Engineer: The target is a metal ABC transporter substrate-binding protein from Cellulomonas carbonis: MAVDPVTGVLHLTGELDAESGPTLLSDLVRHAVEARDVVVDASGLTFVDHTAVQALLHARRAAEAAGGGLVVVGASDVLTWLAHECGAGDLLGTE

The starting design is a 64-residue minibinder: PPEEFFEKIKNGDLEFILKTLDEAEEKGVTAEEKVEIADLMDKGRDDEEAARELFELVKAILNR

Computed backbone of the complex, before any changes:
């Protein structure tokens, strides 16, 4: 995960799995609370499943608890499908 | 049971972690508590003290 210091966009890279997932979730939640209004760029994620959607939903709820919000941009076709399947299409900023 | 909890945290079981966060949120948690839980879940994979702190924090939240 990398934060663009000019735009504040969070760039996710790699896989969201058992080895990287807990660290990514911790980083997402911490940043969501600190920044409050967060844009997450998911274009660098190489493998995603339903846990990716759940982690992003948890990060959004953390941002909302801090008074802000979270949206995801650059989602792959797989992540887009999973978000809609889970009823979380609004993460993508299109609904 | 505490043994299963520590095993799941040590293994970085993301499904267990997310389920645990869901359960804590049903009791009402602050943004700061969400940050602390997620941090301890990450650190608790390699740090027994962090894993123990996480267990006590979650236990306290679920009992209120």
């Amino acid at each position: 995960m990398a934060v663009d210091p000019v735009t504040g966009v969070l760039h996710l890279t790699g896989e969201l799995d058992a080895e990287s997932g807990p660290t990514l979730l911790s980083d997402l939640v911490r940043h969501a609370v600190e920044a409050r209004d967060v844009v997450v760029d998911a274009s660098g994620l190489t493998f995603v499943d339903h846990t990716a959607v759940q982690a992003l939903l948890h990060a959004r709820r953390a941002a909302e608890a801090a008074g802000g919000g979270l949206v995801v941009v650059g989602a792959s076709d797989v992540l887009t499908w999973l978000a809609h399947e889970c009823g979380a299409g609004d993460l993508l900023g299109t609904e | 049971p505490p043994e299963e909890f520590f095993e799941k945290i040590k293994n970085g079981d993301l499904e267990f972690i997310l389920k645990t966060l869901d359960e804590a949120e049903e009791k009402g948690v602050t943004a700061e508590e969400k940050v602390e839980i997620a941090d301890l879940m990450d650190k608790g994979r390699d740090d027994e003290e962090a894993a123990r702190e996480l267990f006590e924090l979650v236990k306290a939240i679920l009992n209120r």

Where do they meet?

Analyst: The binder's second and third helices lie across a mostly helical site. There the target offers nonpolar side chains such as Pro22, Leu25, Val29 and Val33, alongside polar Thr23, His58 and Arg61. All structures and binding changes here are computed predictions, with nothing measured in a lab.

Engineer: The binder's Glu25, in helix 2, hydrogen bonds to the target's His58 and forms a salt bridge with its Arg61. What does Glu25 to Asp do?

Analyst: The predicted effect is negative. Asp only grazes those partners, although binder Leu14 gains contact with target Pro22, and binder Asp39 pairs with target Arg30. The charge is unchanged, so shorter reach is the likely cause.

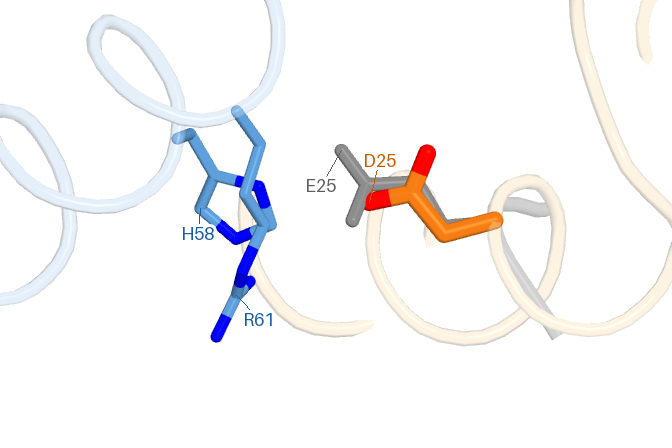
Glu25 to Asp beside target His58 and Arg61, with the old side chain gray, the new one orange and target residues blue. Dashes in these pictures mark polar contacts in a single prediction; the text goes by what most predictions agree on, which may be fewer bonds.

Engineer: What about Ala31 to Met with Arg45 to Lys, both in helix 3? The alanine touches target Val33, Ala65 and Ala66. The arginine rests against target Pro22 and hydrogen bonds to Thr23 and the Glu19 backbone.

Analyst: This variant has a strongly negative predicted effect and cannot be placed reliably. Methionine may crowd its neighbors, or lysine may fail to replace arginine's hydrogen bonds, but neither swap can be singled out.

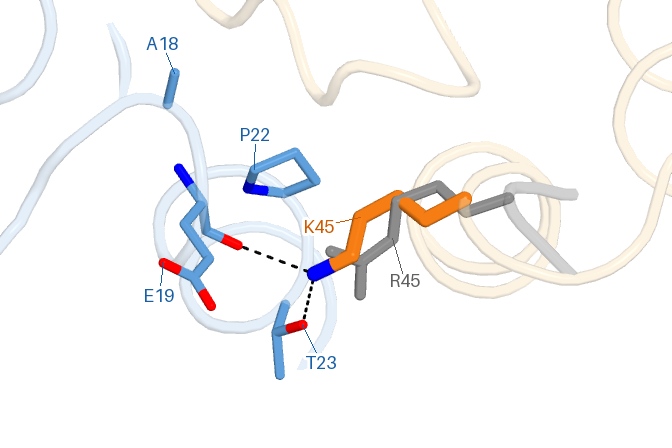
Arg45 to Lys, with target Ala18, Glu19, Pro22 and Thr23.

Engineer: Binder Ile17, in helix 2, leans on the target's Pro22. How does Ile17 to Val fare?

Analyst: Its predicted effect is negative. Valine keeps no steady contact, probably because it is too short. Binder Leu14 picks up Pro22, but binder Leu18 and Asp42 lose target Thr51 and Ser26, respectively.

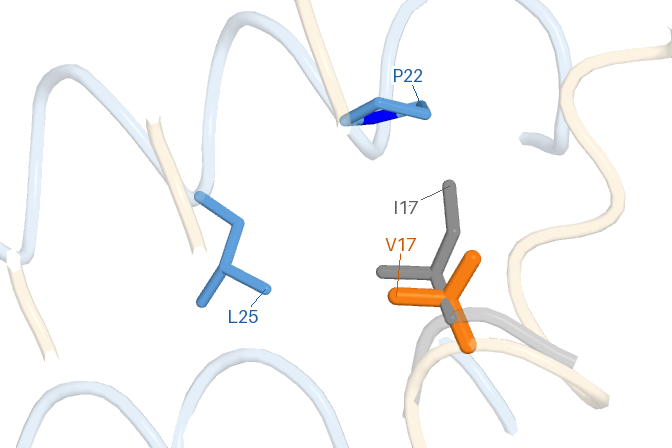
Ile17 to Val, near target Pro22 and Leu25.

Engineer: And Asp42 to Gln, in helix 3? The aspartate touches target Pro22, Thr23 and Ser26, hydrogen bonding to Thr23.

Analyst: The predicted effect is large and negative. Glutamine still touches Thr23 and Ser26, but leaves Pro22 and moves its hydrogen bond to Ser26. Binder Arg45 also loses its bond to Thr23, suggesting that the short acid organizes this polar cluster.

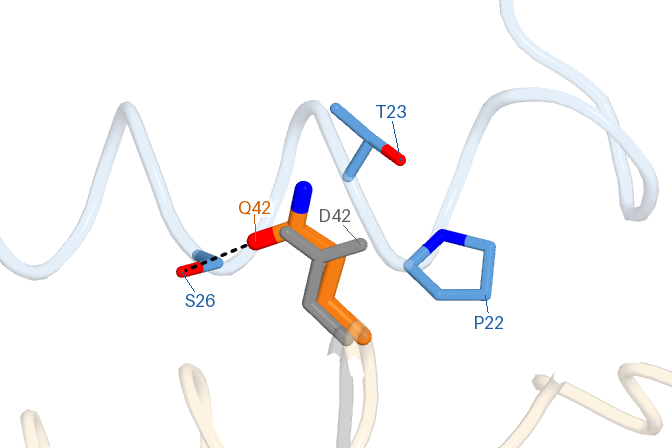
Asp42 to Gln, with target Pro22, Thr23 and Ser26.

Engineer: Binder Leu18, in helix 2, sits among target Leu25, Thr51, Gln54, Ala55 and His58, with a backbone hydrogen bond to His58. What happens with Leu18 to Ile?

Analyst: The predicted effect is strongly negative, and the binder's position becomes uncertain. Isoleucine is the same size but branches closer to the backbone, a shape that may suit neither this pocket nor the helix.

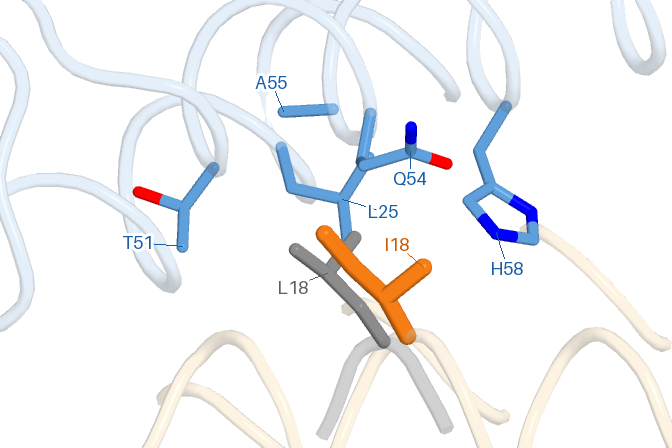
Leu18 to Ile, among target Leu25, Thr51, Gln54, Ala55 and His58.

Engineer: In helix 3, binder Val35 meets target Val29, Arg30 and Val33. What about Val35 to Phe?

Analyst: That has a large negative predicted effect. Phenylalanine keeps Val29 and Arg30 but loses Val33. The ring is probably too bulky to settle where valine does.

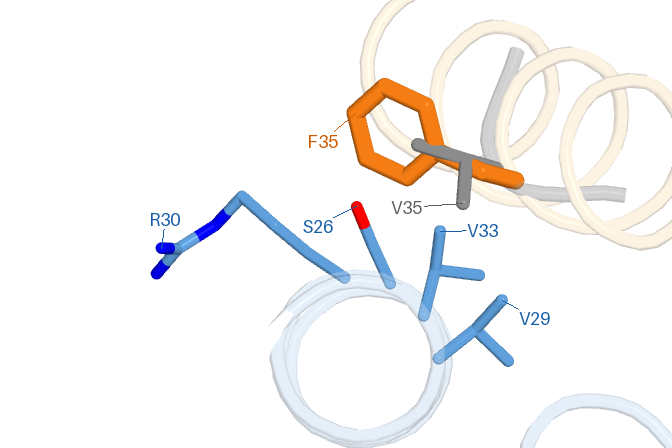
Val35 to Phe, with target Ser26, Val29, Arg30 and Val33.

Engineer: Suppose Leu18 to Ser comes with Glu25 to Asn. The leucine occupies the pocket between target Leu25 and His58, and the glutamate bonds to target His58 and Arg61.

Analyst: Together their predicted effect is strongly negative, with no dependable arrangement of the complex. Losing nonpolar bulk and losing a salt bridge could each contribute.

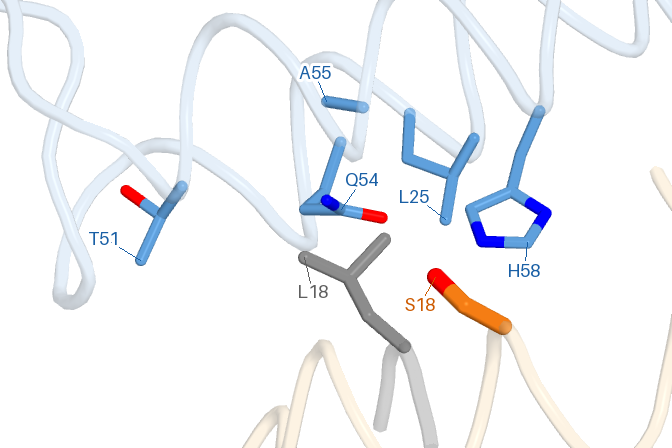
Leu18 to Ser, among target Leu25, Thr51, Gln54, Ala55 and His58.

Engineer: Binder Leu14, early in helix 2, touches target Leu16, Gly21 and Thr51. What comes of Leu14 to Tyr?

Analyst: A strongly negative predicted effect. Tyrosine leaves Leu16, touches target Ala18, Gly21, Pro22, Leu25 and Thr51, and hydrogen bonds to the Gly21 backbone. Some contacts appear elsewhere, but binder Ile17 loses Pro22 and binder Leu18 loses target Ala55. The ring may be making its own contacts at the expense of its neighbors' fit.

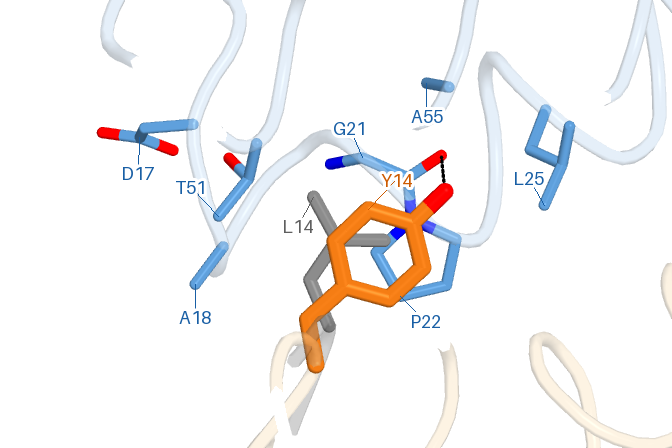
Leu14 to Tyr, with target residues including Ala18, Gly21, Pro22, Leu25 and Thr51.

Engineer: And Pro2 to Asp? That proline lies in a loop at the binder's start, with no lasting target contact.

Analyst: The predicted effect is negative. Aspartate makes no lasting contact either. Elsewhere, the binder gains contacts with target Leu25 and Arg61 and loses some with Pro22 and Ala55, but these distant shifts don't clearly explain the result.

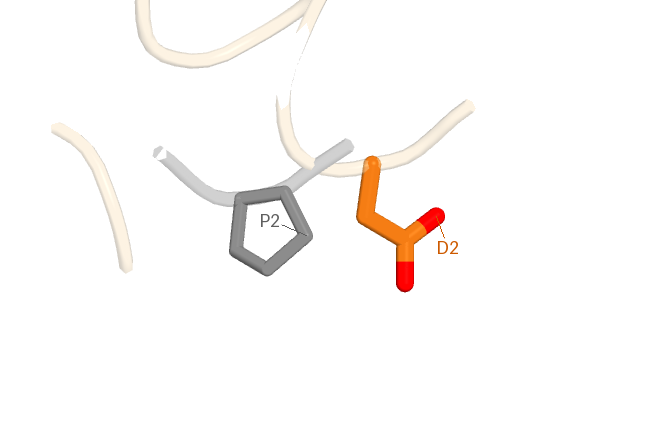
Pro2 to Asp, with no target residue close enough to draw.

Engineer: How about Leu21 to Glu with Glu25 to Arg, in helix 2? The leucine lies against target His58, and the glutamate bonds to His58 and Arg61.

Analyst: For this variant the predicted effect is strongly negative, and no clear binding position emerges. The new arginine may repel the target's Arg61, while the new glutamate puts charge at a nonpolar contact. Their shares are unknown.

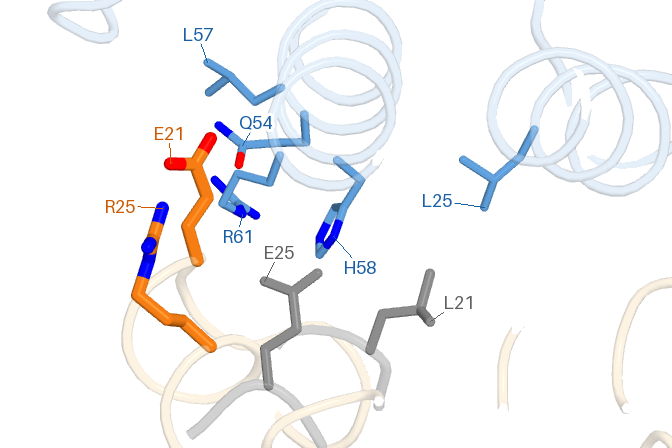
Leu21 to Glu and Glu25 to Arg, laid onto the earlier design's pose near target Leu25, His58 and Arg61.

Engineer: Binder Asn11, in helix 1, just brushes the target's Ala18. What does Asn11 to Leu do?

Analyst: The predicted effect is positive, and this variant replaces the starting design as the current lead. Leucine also only brushes Ala18, so contacts don't explain the gain. It may steady the binder, since leucine favors helices more than asparagine does.

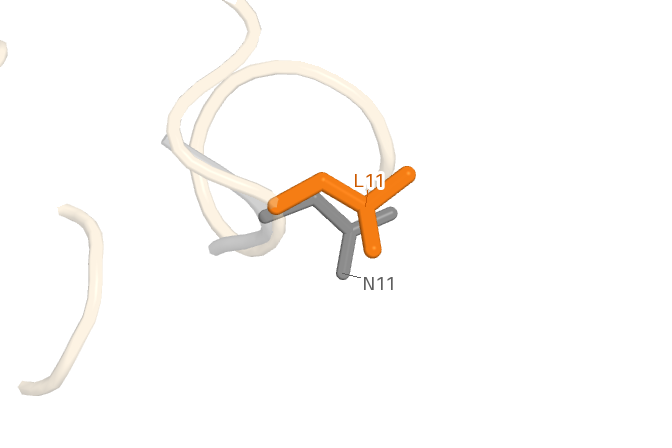
Asn11 to Leu, with no target residue near enough to draw.

Engineer: On that lead, what about Gly12 to Met with Leu14 to His? The glycine, in a loop, skims target Ala18 and Pro22. The leucine still meets target Leu16, Gly21 and Thr51.

Analyst: The pair has a large negative predicted effect and leaves the placement unresolved. The loop may need glycine's flexibility, the histidine ring may fit poorly, or both.

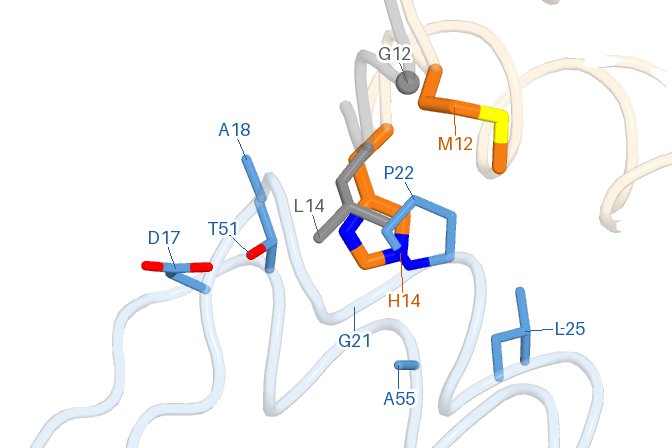
Gly12 to Met and Leu14 to His, near target Ala18, Gly21, Pro22 and Thr51.

Engineer: In the current lead, Glu15 of helix 2 touches and hydrogen bonds to the target's His50. How does Glu15 to Arg compare?

Analyst: Its predicted effect is strongly negative, with no trustworthy contacts to read. Arginine reverses the charge and replaces a hydrogen bond acceptor with a donor, which may suit His50 poorly.

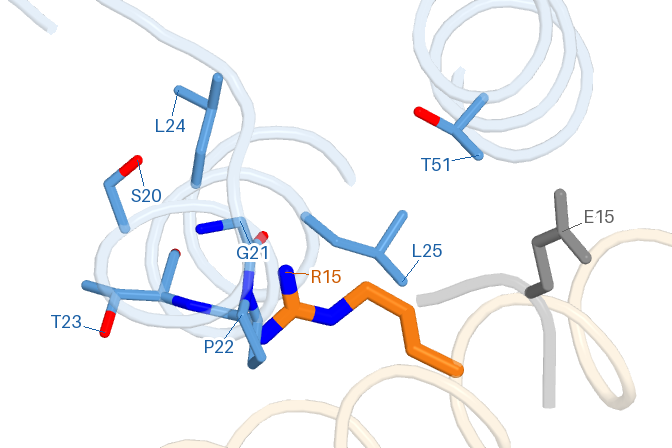
Glu15 to Arg, laid onto the earlier design's pose, with target Ser20 through Leu25 and Thr51.

Engineer: And Ala31 to Gln alone? The alanine now sits against target Val33 and Ala65.

Analyst: The predicted effect is large and negative, and the binder has no well-defined position. This spot probably has room only for a small side chain, which also fits the earlier variant carrying methionine.

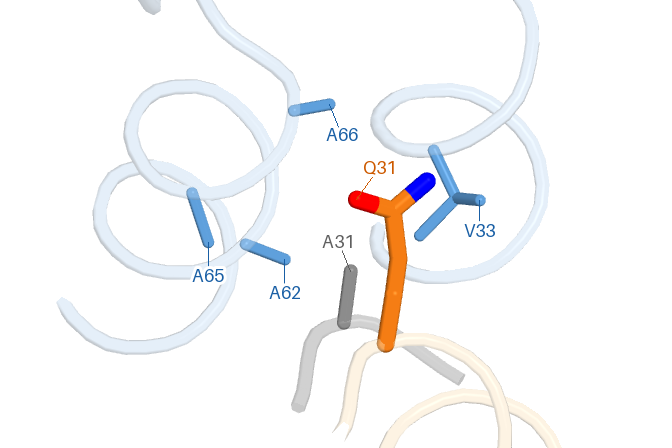
Ala31 to Gln, with target Val33, Ala62, Ala65 and Ala66.

Engineer: What of Leu14 to Thr with Ala38 to Lys? The leucine contacts target Leu16, Gly21 and Thr51, while the alanine, in helix 3, faces target Ser26 and Val29.

Analyst: Their combined predicted effect is strongly negative, and the complex is uncertain. Threonine offers less nonpolar surface and lysine may crowd the facing helix, so either could be responsible.

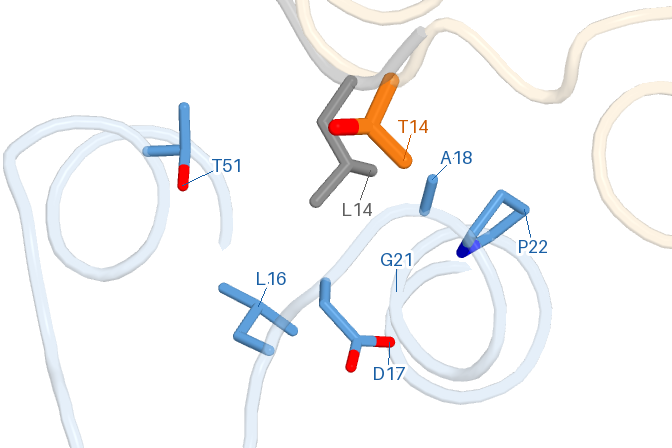
Leu14 to Thr, laid onto the earlier design's pose near target Leu16, Gly21, Pro22 and Thr51.

Engineer: Starting from those same leucine contacts, what does Leu14 to Asp do by itself?

Analyst: It has a strongly negative predicted effect, without a reliable placement. Burying a charge here is probably costly. Taken with the other swaps at this position, it suggests that both leucine's shape and its nonpolar character matter.

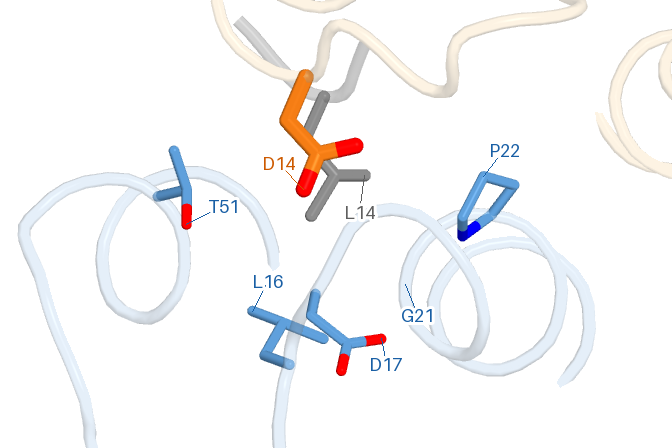
Leu14 to Asp, laid onto the earlier design's pose near target Leu16, Asp17, Gly21, Pro22 and Thr51.

Engineer: What about Leu18 to Phe? The leucine touches target Leu25, Thr51, Gln54, Ala55 and His58, with its backbone hydrogen bond to His58.

Analyst: Here the predicted effect is positive, so Phe18 joins Leu11 in the current lead. The ring keeps the same neighbors, though the hydrogen bond goes. It probably fills the pocket more fully while avoiding isoleucine's branch next to the backbone.

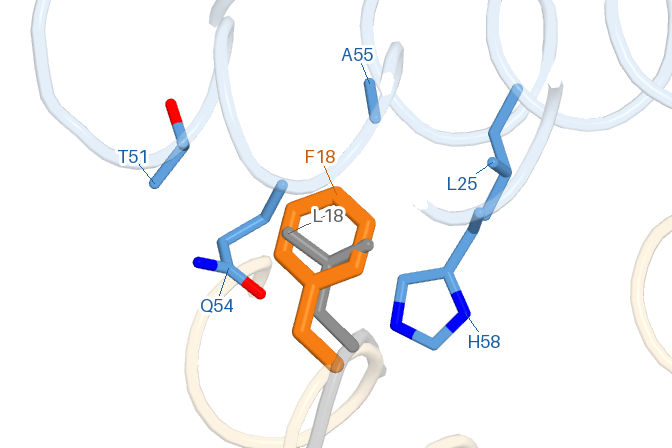
Leu18 to Phe, among target Leu25, Thr51, Gln54, Ala55 and His58.

Engineer: And Gly12 to Ile on that lead? The loop glycine has only glancing contact with target Ala18 and Pro22.

Analyst: The predicted effect is strongly negative, and the binder cannot be positioned with confidence. Such faint contacts explain little. As in the variant with methionine here, the loop may need a backbone shape that glycine adopts more easily.

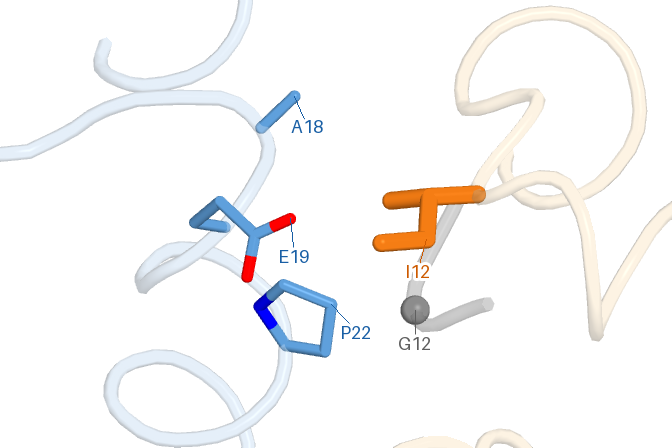
Gly12 to Ile, near target Ala18, Glu19 and Pro22.

Engineer: How does Leu21 to Met with Lys34 to Leu fare? The leucine touches target His58, and the lysine, in helix 3, lies along target Arg61, Ala62 and Ala65.

Analyst: The predicted effect is positive, and both swaps enter the current lead. Met21 keeps His58 and also reaches target Leu25. Leu34 retains only Ala62, and binder Val35 loses target Arg30. Methionine's flexible reach may help, as may removing a positive charge near Arg61, but neither swap earns the credit alone.

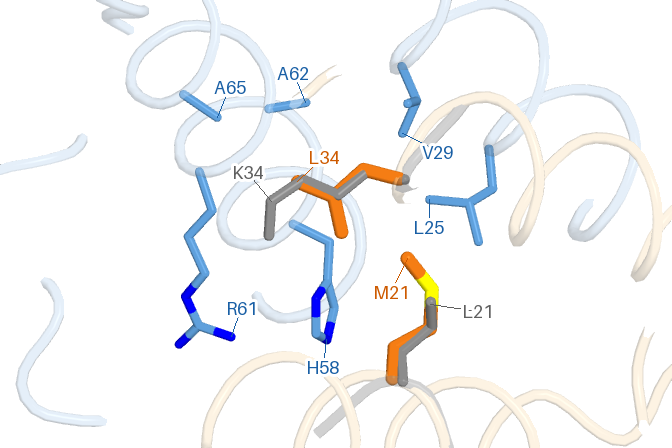
Leu21 to Met and Lys34 to Leu, with target Leu25, Val29, His58, Arg61, Ala62 and Ala65.

Engineer: Which design is best overall?

Analyst: The one carrying Asn11 to Leu, Leu18 to Phe, Leu21 to Met and Lys34 to Leu: PPEEFFEKIKLGDLEFIFKTMDEAEEKGVTAEELVEIADLMDKGRDDEEAARELFELVKAILNR

Against the start, the predicted effect is large and positive, and the interface is modelled with confidence.

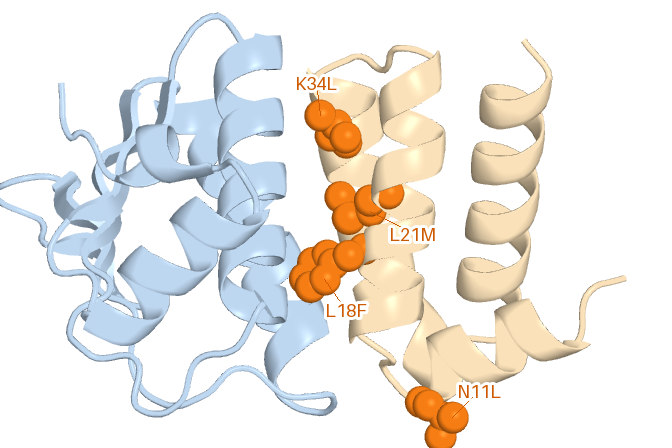
The whole final complex, with the target pale blue, the binder pale orange and side chains that differ from the start as orange spheres.

Engineer: So what does this target want from a binder?

Analyst: The predictions favor a closely fitted nonpolar center. On binder helix 2, that means Leu14 against target Leu16, Gly21 and Thr51, Ile17 reaching target Pro22, and Phe18 between target Leu25 and His58. Binder Met21 and Leu34 are favored as a pair. Along helix 3, compact Ala31, Val35 and Ala38 suit the surface around target Val29 and Val33, though the evidence for Ala38 comes from a double swap.

Around that center, they favor polar side chains of matching length and charge: binder Glu15 for target His50, binder Asp22 and Glu25 for target His58 and Arg61, and binder Asp42 and Arg45 for target Thr23 and the nearby backbone. The case for Asp22 rests on contacts alone, and Arg45 changes only in a pair. At the edge, the binder's Leu11 and Gly12 are preferred, perhaps for its own fold.

The predictions argue against shortening binder positions 17 or 25, reversing the charge at 15, branching near the backbone at 18, putting a polar or charged residue at 14, or adding bulk at 12, 31 or 35.